A tryptophan on a strand of the target, an esterase, is the landmark of this site, with hydrophobic helix residues and loops nearby.

Target sequence: MQVVQKFLWNDRFVTVAMPVGYDEQNPKPFKTVIVQDGDYIFNKLIEDKPRNIMYVGIEPVDRNREYTPWEEKVDQAHYAGNANQYLDMLEFELIPFLKEHYHIFDEAEYLAIGGGSFGALVSLYALLTRPHLFGSYILMSASMWYPNFLDFIKNSKSIEYPRHIYWYVVSKTG

Starting nanobody: EVQLVESGGGLVQAGGSLRLSCVASGIDDDLLVAAWYRQPPGNERDWVATILSDRTFYADSVKGRFTVSRDNAKNTLYLQMNSLEPEDTATYYCWDFVALIWGQGTLVTVSS

The predicted pose of the binder on its target:
Amino acid sequence: MQVVQKFLWNDRFVTVAMPVGYDEQNPKPFKTVIVQDGDYIFNKLIEDKPRNIMYVGIEPVDRNREYTPWEEKVDQAHYAGNANQYLDMLEFELIPFLKEHYHIFDEAEYLAIGGGSFGALVSLYALLTRPHLFGSYILMSASMWYPNFLDFIKNSKSIEYPRHIYWYVVSKTG
Amino acid sequence: EVQLVESGGGLVQAGGSLRLSCVASGIDDDLLVAAWYRQPPGNERDWVATILSDRTFYADSVKGRFTVSRDNAKNTLYLQMNSLEPEDTATYYCWDFVALIWGQGTLVTVSS
């Protein structure tokens, strides 16, 4: 049975699902998966969950601002493009908090980021802009249609070390 | 009209090789971000390989045996499959992440 804690942190809810058998005084090595869109994605990721993984769901304050890499207006929607600031918060605030209070292992081989749609977009943006932070990526139907994102991919540096990327598509397969 | 058409599937013995093709028409993204998926009989569609500009990514189960590539002049995505195993038996699908479309699939059967 997995222990789950939900709390307000930096003006958004964070949900932590502990590894089964988690011992804060003498923790065995475990991987941590930071998941966009709070606990919604947990049901899809933890249905047959491995026992030795911590899941951290983080709700956005404003999805259209935090999950988009630059400002765009598409039809009636406005996207403010604060993904750099959001990812800075993950790297310099959330991960240190998790290390201090949950004793996570913060080497890239123990860190994963993921999400769906715009959550996958910002996770892929993390790969392209700070490729040393996460060793694994879980990308569910990433919104690669985002204006100018393909050009950004073309101009990004090559990734120089192996990463584990899981490319899921949500489709009607019957 | 935007369309992806896979071909090259068939029956092959274990240890053999096949090359799948996915020809794109009516797209304007040059298959910049595209992937192969496979659906084994009675199972869900599993990711196999992705090409992202000049970078490639592979599922652990196929790494070292499969190679994804793109020929921009022919608007075609390829999957070279070597050292095939019976567990590779599936319908293989091409996916374009920009156009958000699937092909109709090509069946690969690997016999022991």
């Amino acid at each position: 049975m997995q222990v789950v804690q939900k709390f307000l942190w930096n003006d958004r809810f964070v949900t932590v699902a502990m590894p089964v058998g988690y011992d804060e005084q003498n923790p065995k090595p475990f991987k941590t998966v930071i998941v966009q869109d709070g606990d919604y994605i947990f049901n899809k990721l933890i249905e047959d969950k491995p026992r030795n993984i911590m899941y951290v769901g983080i709700e956005p304050v404003d999805r259209n601002r935090e999950y988009t890499p630059w400002e765009e207006k598409v039809d009636q929607a406005h996207y403010a493009g604060n993904a750099n600031q959001y990812l800075d918060m993950l790297e310099f605030e959330l991960i240190p908090f998790l290390k201090e209070h949950y004793h996570i292992f913060d080497e890239a081989e123990y860190l994963a980021i993921g999400g769906g749609s715009f959550g996958a977009l910002v996770s892929l943006y993390a790969l392209l802009t700070r490729p040393h932070l996460f060793g694994s990526y879980i990308l569910m139907s990433a919104s690669m249609w985002y204006p100018n994102f393909l050009d950004f991919i073309k101009n990004s540096k090559s990734i120089e070390y192996p990463r584990h990327i899981y490319w899921y598509v949500v489709s009607k397969t019957g | 009209e935007v369309q992806l058409v896979e071909s090259g599937g068939g029956l092959v013995q274990a240890g053999g090789s096949l090359r799948l093709s996915c020809v794109a028409s009516g797209i304007d993204d040059d298959l910049l971000v595209a992937a192969w998926y496979r659906q084994p009989p009675g199972n869900e569609r599993d990711w196999v390989a992705t090409i992202l500009s000049d970078r490639t990514f592979y599922a652990d189960s196929v790494k070292g045996r499969f190679t994804v590539s793109r020929d921009n002049a022919k608007n075609t995505l390829y999957l070279q499959m070597n050292s095939l195993e019976p567990e590779d038996t599936a319908t293989y699908y091409c996916w374009d992440f920009v156009a958000l479309i699937w092909g109709q699939g090509t069946l690969v059967t690997v016999s022991s």

Every structure and every effect on binding described here is computed rather than measured. Numbering is sequential along each chain, not by an antibody scheme. Residues named from 124 upward, including that tryptophan, Trp167, are the target's; all lower numbers are the binder's.

## Mutant 1: positions 53 and 57

Changing serine 53 to phenylalanine and phenylalanine 57 to asparagine, both in CDR2, is expected to give a weaker binder. Ser53 only grazes Ile153 and Lys154, while Phe57 rests against Ile165 and Trp167. Asparagine probably suits that greasy surface poorly, but the mutant cannot be placed reliably, so neither edit can be singled out.

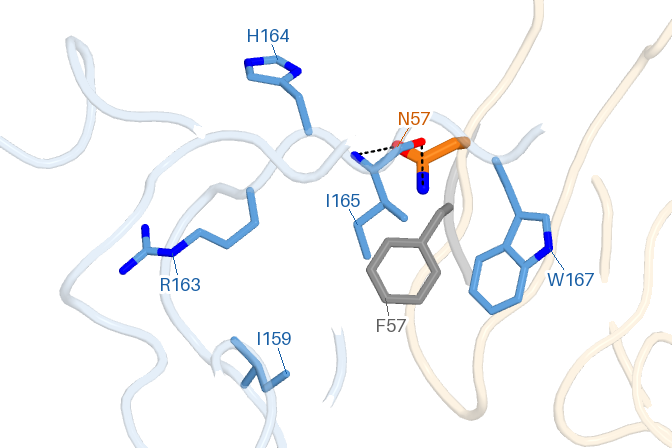
Phenylalanine 57 to asparagine near Ile165 and Trp167, with the old side chain gray, the new one orange and target residues blue. Only one of the repeated predictions is pictured each time, with dashes for its possible hydrogen bonds; the text follows the consensus of the predictions, so the two can differ.

## Mutant 2: positions 54 and 97

With aspartate 54 to tyrosine in CDR2 and phenylalanine 97 to histidine in CDR3, a weaker binder is again expected. Asp54 just reaches Ser158, and Phe97 lies against Met144 and Trp167. No dependable binding geometry emerges; a more polar ring beside those hydrophobic residues is one possible cost.

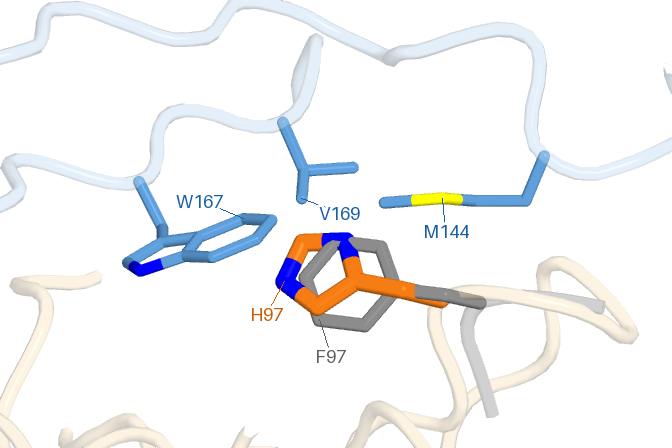
Phenylalanine 97 to histidine, with target Met144, Trp167 and Val169.

## Mutant 3: positions 33, 57 and 97

Valine 33 to leucine in CDR1, phenylalanine 57 to serine and phenylalanine 97 to proline are expected to make a weaker binder, so the start remains the running best. Val33 contacts Met144, and both phenylalanines contact Trp167. The new contacts are uncertain, but losing both rings may strip packing, and proline may distort CDR3.

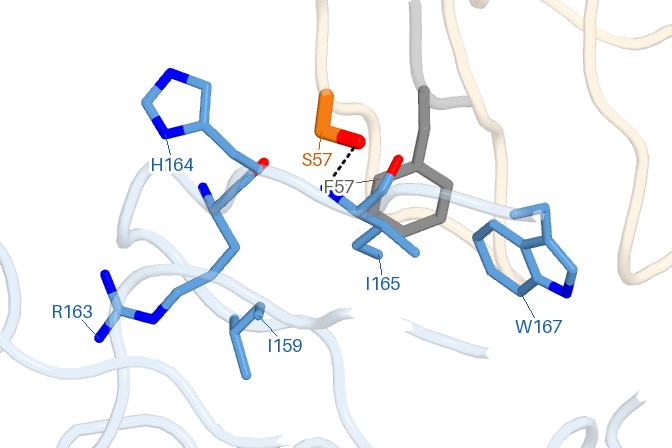
Phenylalanine 57 to serine, with target Ile165 and Trp167.

## Mutant 4: positions 55 and 100

The mutant carrying arginine 55 to asparagine in CDR2 and leucine 100 to glutamate in CDR3 is expected to be a stronger binder, and becomes the running best. Arg55 hydrogen-bonds to the backbone of Ser156 and Lys157. Asn55 bonds to the Ile159 backbone instead, while keeping the packing against that residue. Glu100 brushes Ala142 and Trp145 where leucine had no lasting contact, and binder Leu52 gains Leu124. The short amide may fit the target loop better, though the edits share the credit.

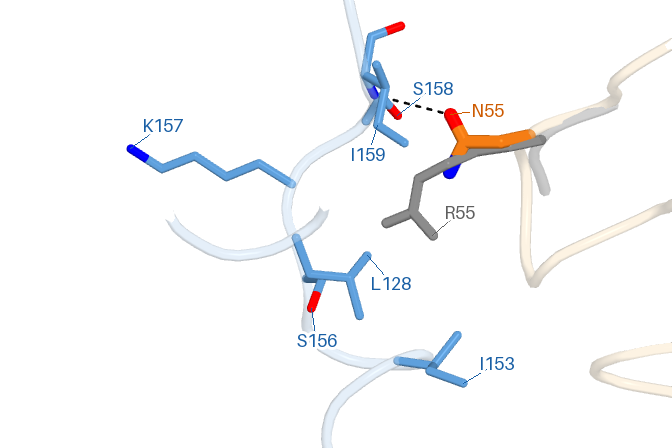
Arginine 55 to asparagine, with target Ser156, Lys157 and Ile159.

## Mutant 5: positions 52, 55 and 98

Leucine 52 to tyrosine and asparagine 55 to valine in CDR2, with valine 98 to arginine in CDR3, are expected to yield a far weaker binder. It has no trustworthy placement. Tyrosine may crowd the space Leu52 fills among Leu124, Ile153 and Trp167. Valine's side chain cannot hydrogen-bond to Ile159, and arginine brings charge where Val98 meets Leu150.

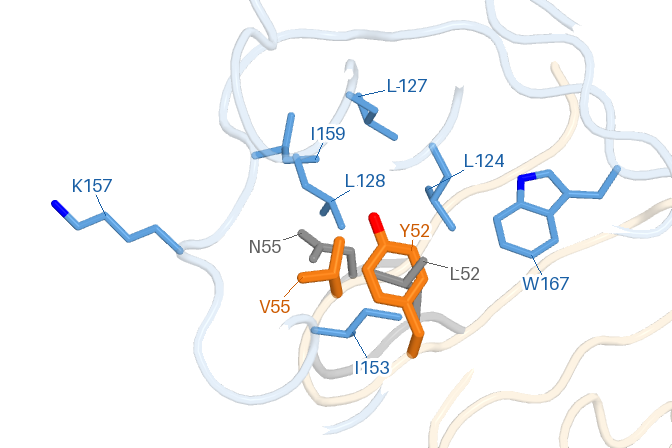
Leucine 52 to tyrosine and asparagine 55 to valine, with target Leu124, Ile153 and Ile159.

## Mutant 6: positions 53 and 57

After serine 53 to tyrosine and phenylalanine 57 to valine, expected binding is about the same, and neither edit is kept. Position 53 trades Ile153 for Leu150 and Lys154, while Val57 holds Ile165 but loses Trp167. The nanobody shifts: its Asp60 gains a hydrogen bond to His164, its Val33 moves from Met144 to Leu150, and its Leu32 leaves Leu150 and Lys154. Gains and losses seem to cancel.

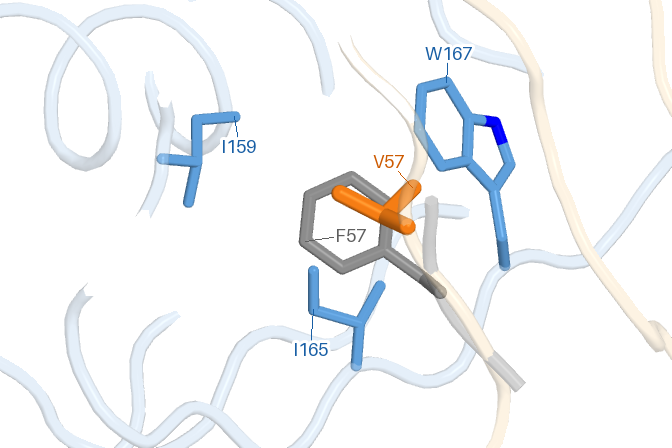
Phenylalanine 57 to valine, with target Ile159, Ile165 and Trp167.

## Mutant 7: positions 33, 53 and 97

Valine 33 to tyrosine, serine 53 to alanine and phenylalanine 97 to methionine are expected to give a comparable binder, and the running best stands. Tyr33 exchanges Met144 and Ile153 for packing and a backbone hydrogen bond at Leu150. Ala53 meets Lys154 rather than Ile153, and Met97 retains Trp167 but not Met144. New contacts from binder Phe57 and Asp60 appear to offset packing lost by Leu32, Leu52 and Asn55.

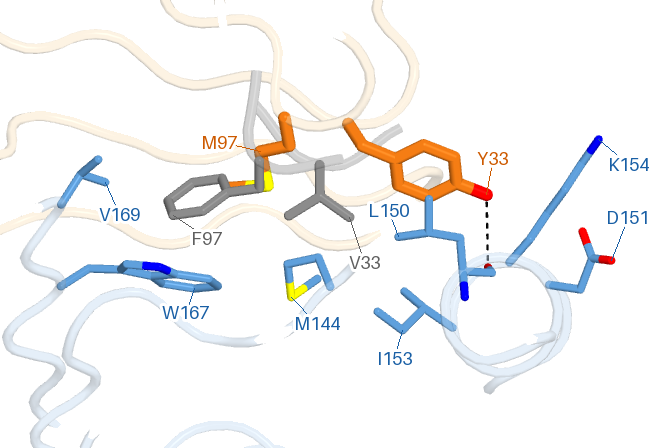
Valine 33 to tyrosine and phenylalanine 97 to methionine, with target Met144, Leu150 and Trp167.

## Mutant 8: positions 33, 53 and 98

With valine 33 to phenylalanine, serine 53 to asparagine and valine 98 to isoleucine, the nanobody is expected to be a far stronger binder, and all three edits carry forward. Where Val33 touched Met144 and Ile153, Phe33 spans Leu124, Met144 and Trp167, plausibly filling a hydrophobic hollow. Ser53 merely rested on Ile153; Asn53 packs against Ile153 and Lys154 and hydrogen-bonds to the backbone of both. Ile98 keeps the Leu150 contact.

Elsewhere, binder Asp60 bonds to His164, Leu52 gives up Leu124 and Trp167, and Phe97 gives up Met144. The ring and the amide both look useful, but neither is tested alone.

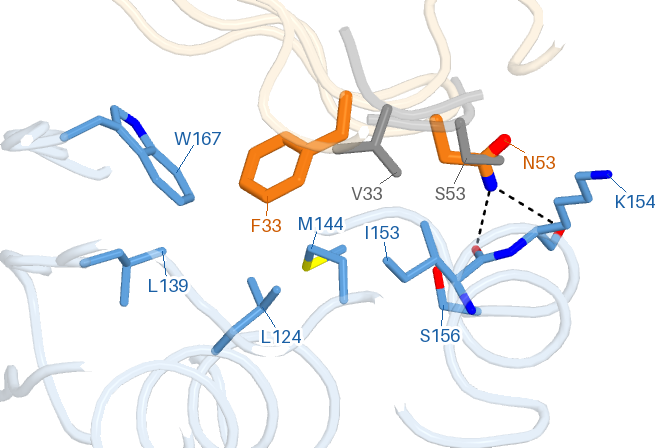
Valine 33 to phenylalanine and serine 53 to asparagine, with target Leu124, Met144, Ile153, Lys154 and Trp167.

## Mutant 9: positions 34 and 97

Alanine 34 to methionine in CDR1 and phenylalanine 97 to alanine are expected to produce a stronger binder, the new running best. Position 34 makes no persistent target contact before or after. Ala97 still touches Trp167, and binder Asp30 gains a salt bridge with Lys154. With Phe33 now on Trp167, a second ring may be unnecessary, while Met34 could act within the nanobody.

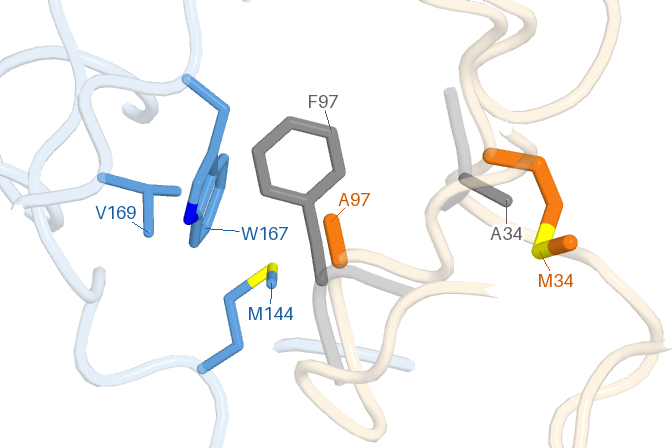
Phenylalanine 97 to alanine and alanine 34 to methionine, with target Met144, Trp167 and Val169.

## Mutant 10: positions 32, 57 and 98

Combining leucine 32 to glutamine in CDR1, phenylalanine 57 to glutamine and isoleucine 98 to leucine is expected to make a far weaker binder. In the running best, Leu32 covers Leu150, Ile153 and Lys154; Phe57 covers Ile159, Arg163 and Ile165; and Ile98 meets Met144 and Leu150. The mutant finds no convincing fit, perhaps because polar amides replace two hydrophobic anchors.

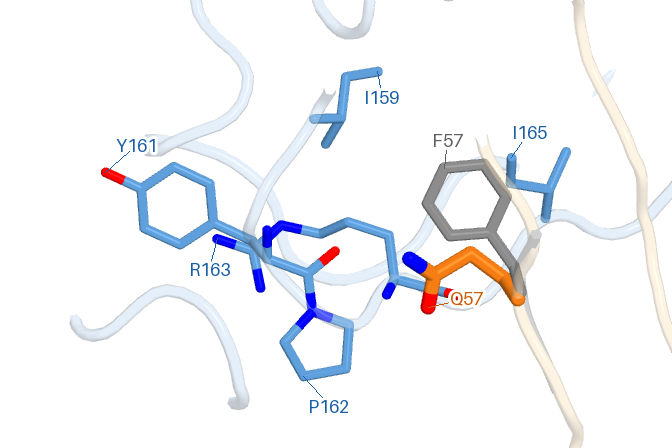
Phenylalanine 57 to glutamine, overlaid on the earlier design's pose, with target Ile159, Arg163 and Ile165.

## Mutant 11: positions 55 and 100

From asparagine 55 to arginine and glutamate 100 to proline, a far weaker binder is expected. The backbone hydrogen bond from position 55 moves from Ile159 to Lys157, and proline loses glutamate's glancing contacts with Ser141, Ala142 and Trp167. Binder Phe57 loses Ile159, although Asp54 gains a bond to Ser158. Arginine may fit the loop less well, and proline may strain CDR3.

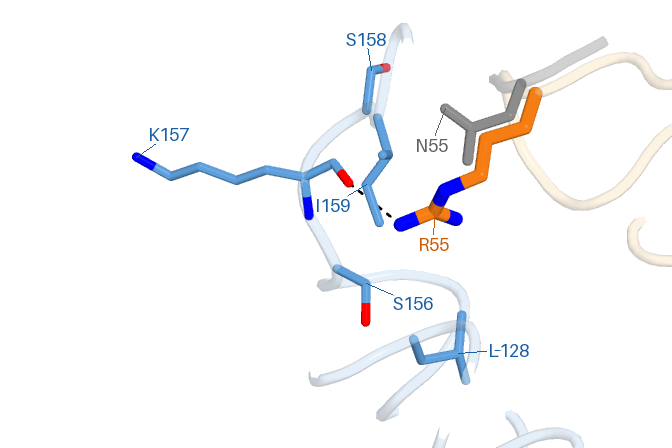
Asparagine 55 to arginine, with target Lys157, Ser158 and Ile159.

## Mutant 12: positions 97, 99 and 100

Alanine 97 to phenylalanine, alanine 99 to serine and glutamate 100 to proline, all in CDR3, are also expected to give a far weaker binder. The contacts hardly explain it: position 97 keeps Trp167, position 99 stays unengaged, and position 100 loses only faint contacts. Proline, shared with the previous mutant, is a suspect, though the restored ring may also crowd binder Phe33.

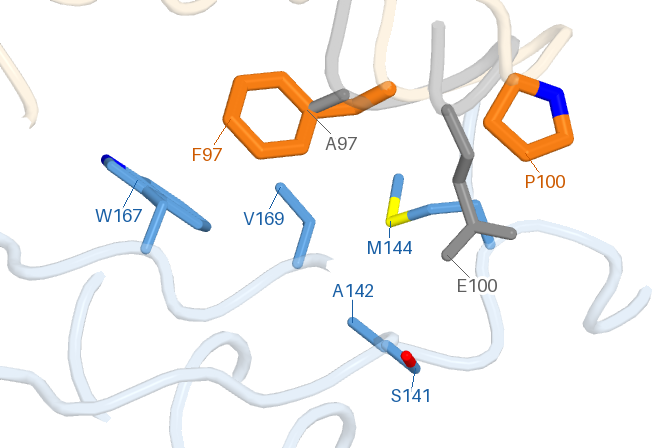
Alanine 97 to phenylalanine and glutamate 100 to proline, with target Ser141, Ala142 and Trp167.

## Mutant 13: positions 28, 30 and 99

Aspartate 28 to threonine and aspartate 30 to glycine in CDR1, plus alanine 99 to serine, leave expected binding essentially unchanged and are not kept. Positions 28 and 99 have no stable target contact in either form. Gly30 loses the salt bridge with Lys154, which suggests that this pairing contributes little.

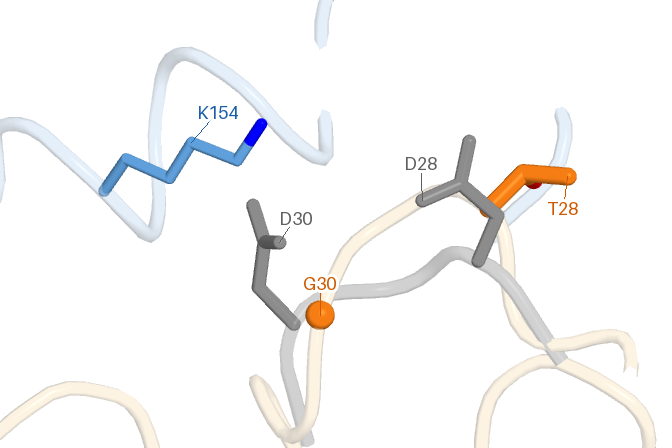
Aspartate 30 to glycine and aspartate 28 to threonine, with target Lys154.

## Mutant 14: positions 50, 57 and 100

The mutant with threonine 50 to proline in CDR2, phenylalanine 57 to serine and glutamate 100 to aspartate is expected to be a far weaker binder. Its position on the target is unresolved. Thr50 only skims Ile165 and Glu100 is similarly peripheral, so likelier causes are proline disturbing the binder's backbone and serine failing to cover Ile159, Arg163 and Ile165.

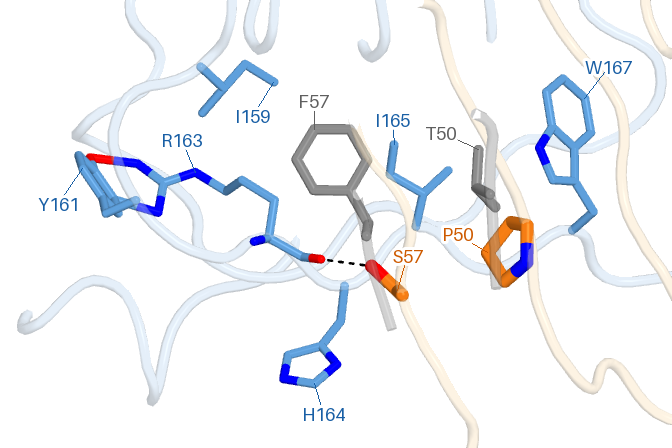
Phenylalanine 57 to serine and threonine 50 to proline, with target Ile159, Arg163 and Ile165.

## Mutant 15: positions 33, 53 and 57

Phenylalanine 33 to tyrosine, asparagine 53 to glycine and phenylalanine 57 to leucine are expected to make a far weaker binder. Without a reliable complex, the reasons are tentative. Tyrosine adds a hydroxyl where Phe33 sits among Leu124, Met144 and Trp167, glycine removes the amide beside Ile153 and Lys154, and leucine offers Ile159 and Ile165 less surface.

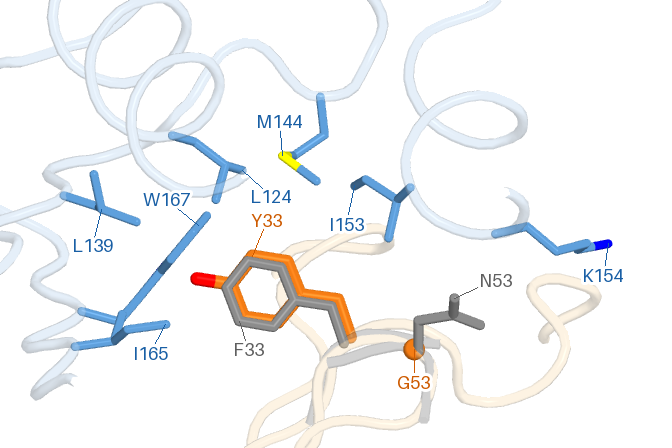
Phenylalanine 33 to tyrosine and asparagine 53 to glycine, with target Leu124, Met144, Ile153, Lys154 and Trp167.

## The overall best

Mutant 9 is the overall best and is expected to be a far stronger binder than the start, with a confidently modelled interface. Its edits leave Phe33, Met34, Asn53, Asn55, Ala97, Ile98 and Glu100.

Final sequence: EVQLVESGGGLVQAGGSLRLSCVASGIDDDLLFMAWYRQPPGNERDWVATILNDNTFYADSVKGRFTVSRDNAKNTLYLQMNSLEPEDTATYYCWDAIAEIWGQGTLVTVSS

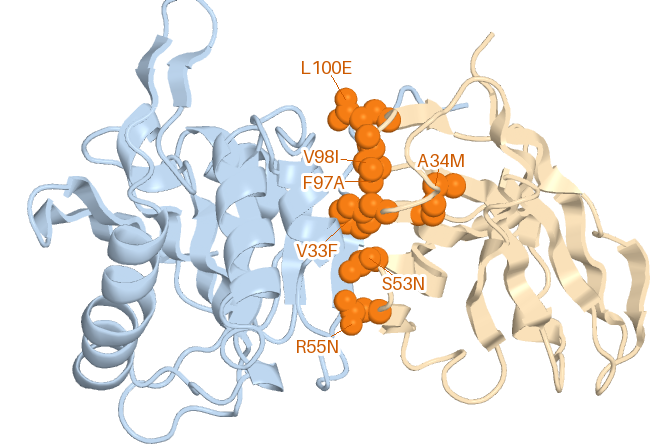
The final complex, with the target pale blue, the binder pale orange and side chains that differ from the start as orange spheres.

## What this target wants

The predictions favor hydrophobic cover around target Trp167: phenylalanine at binder position 33, supported by Tyr37 and Trp95, with alanine then sufficient at 97. Aliphatic Leu32, Leu52 and Ile98 cover the target's Leu150 and Ile153, while Trp47 and Phe57 lie by Ile165, and Trp102 meets Val169. They also favor short amides at 53 and 55 that hydrogen-bond to target backbone. The Asp30 salt bridge appears dispensable.

They disfavor polar replacements at 57, where valine is tolerated in one combination, and prolines at 50, 97 or 100. More tentatively, they argue against polarity at 32, extra bulk at 52 and charge at 98. Every mutant combines edits, so each of these single-position preferences is an inference.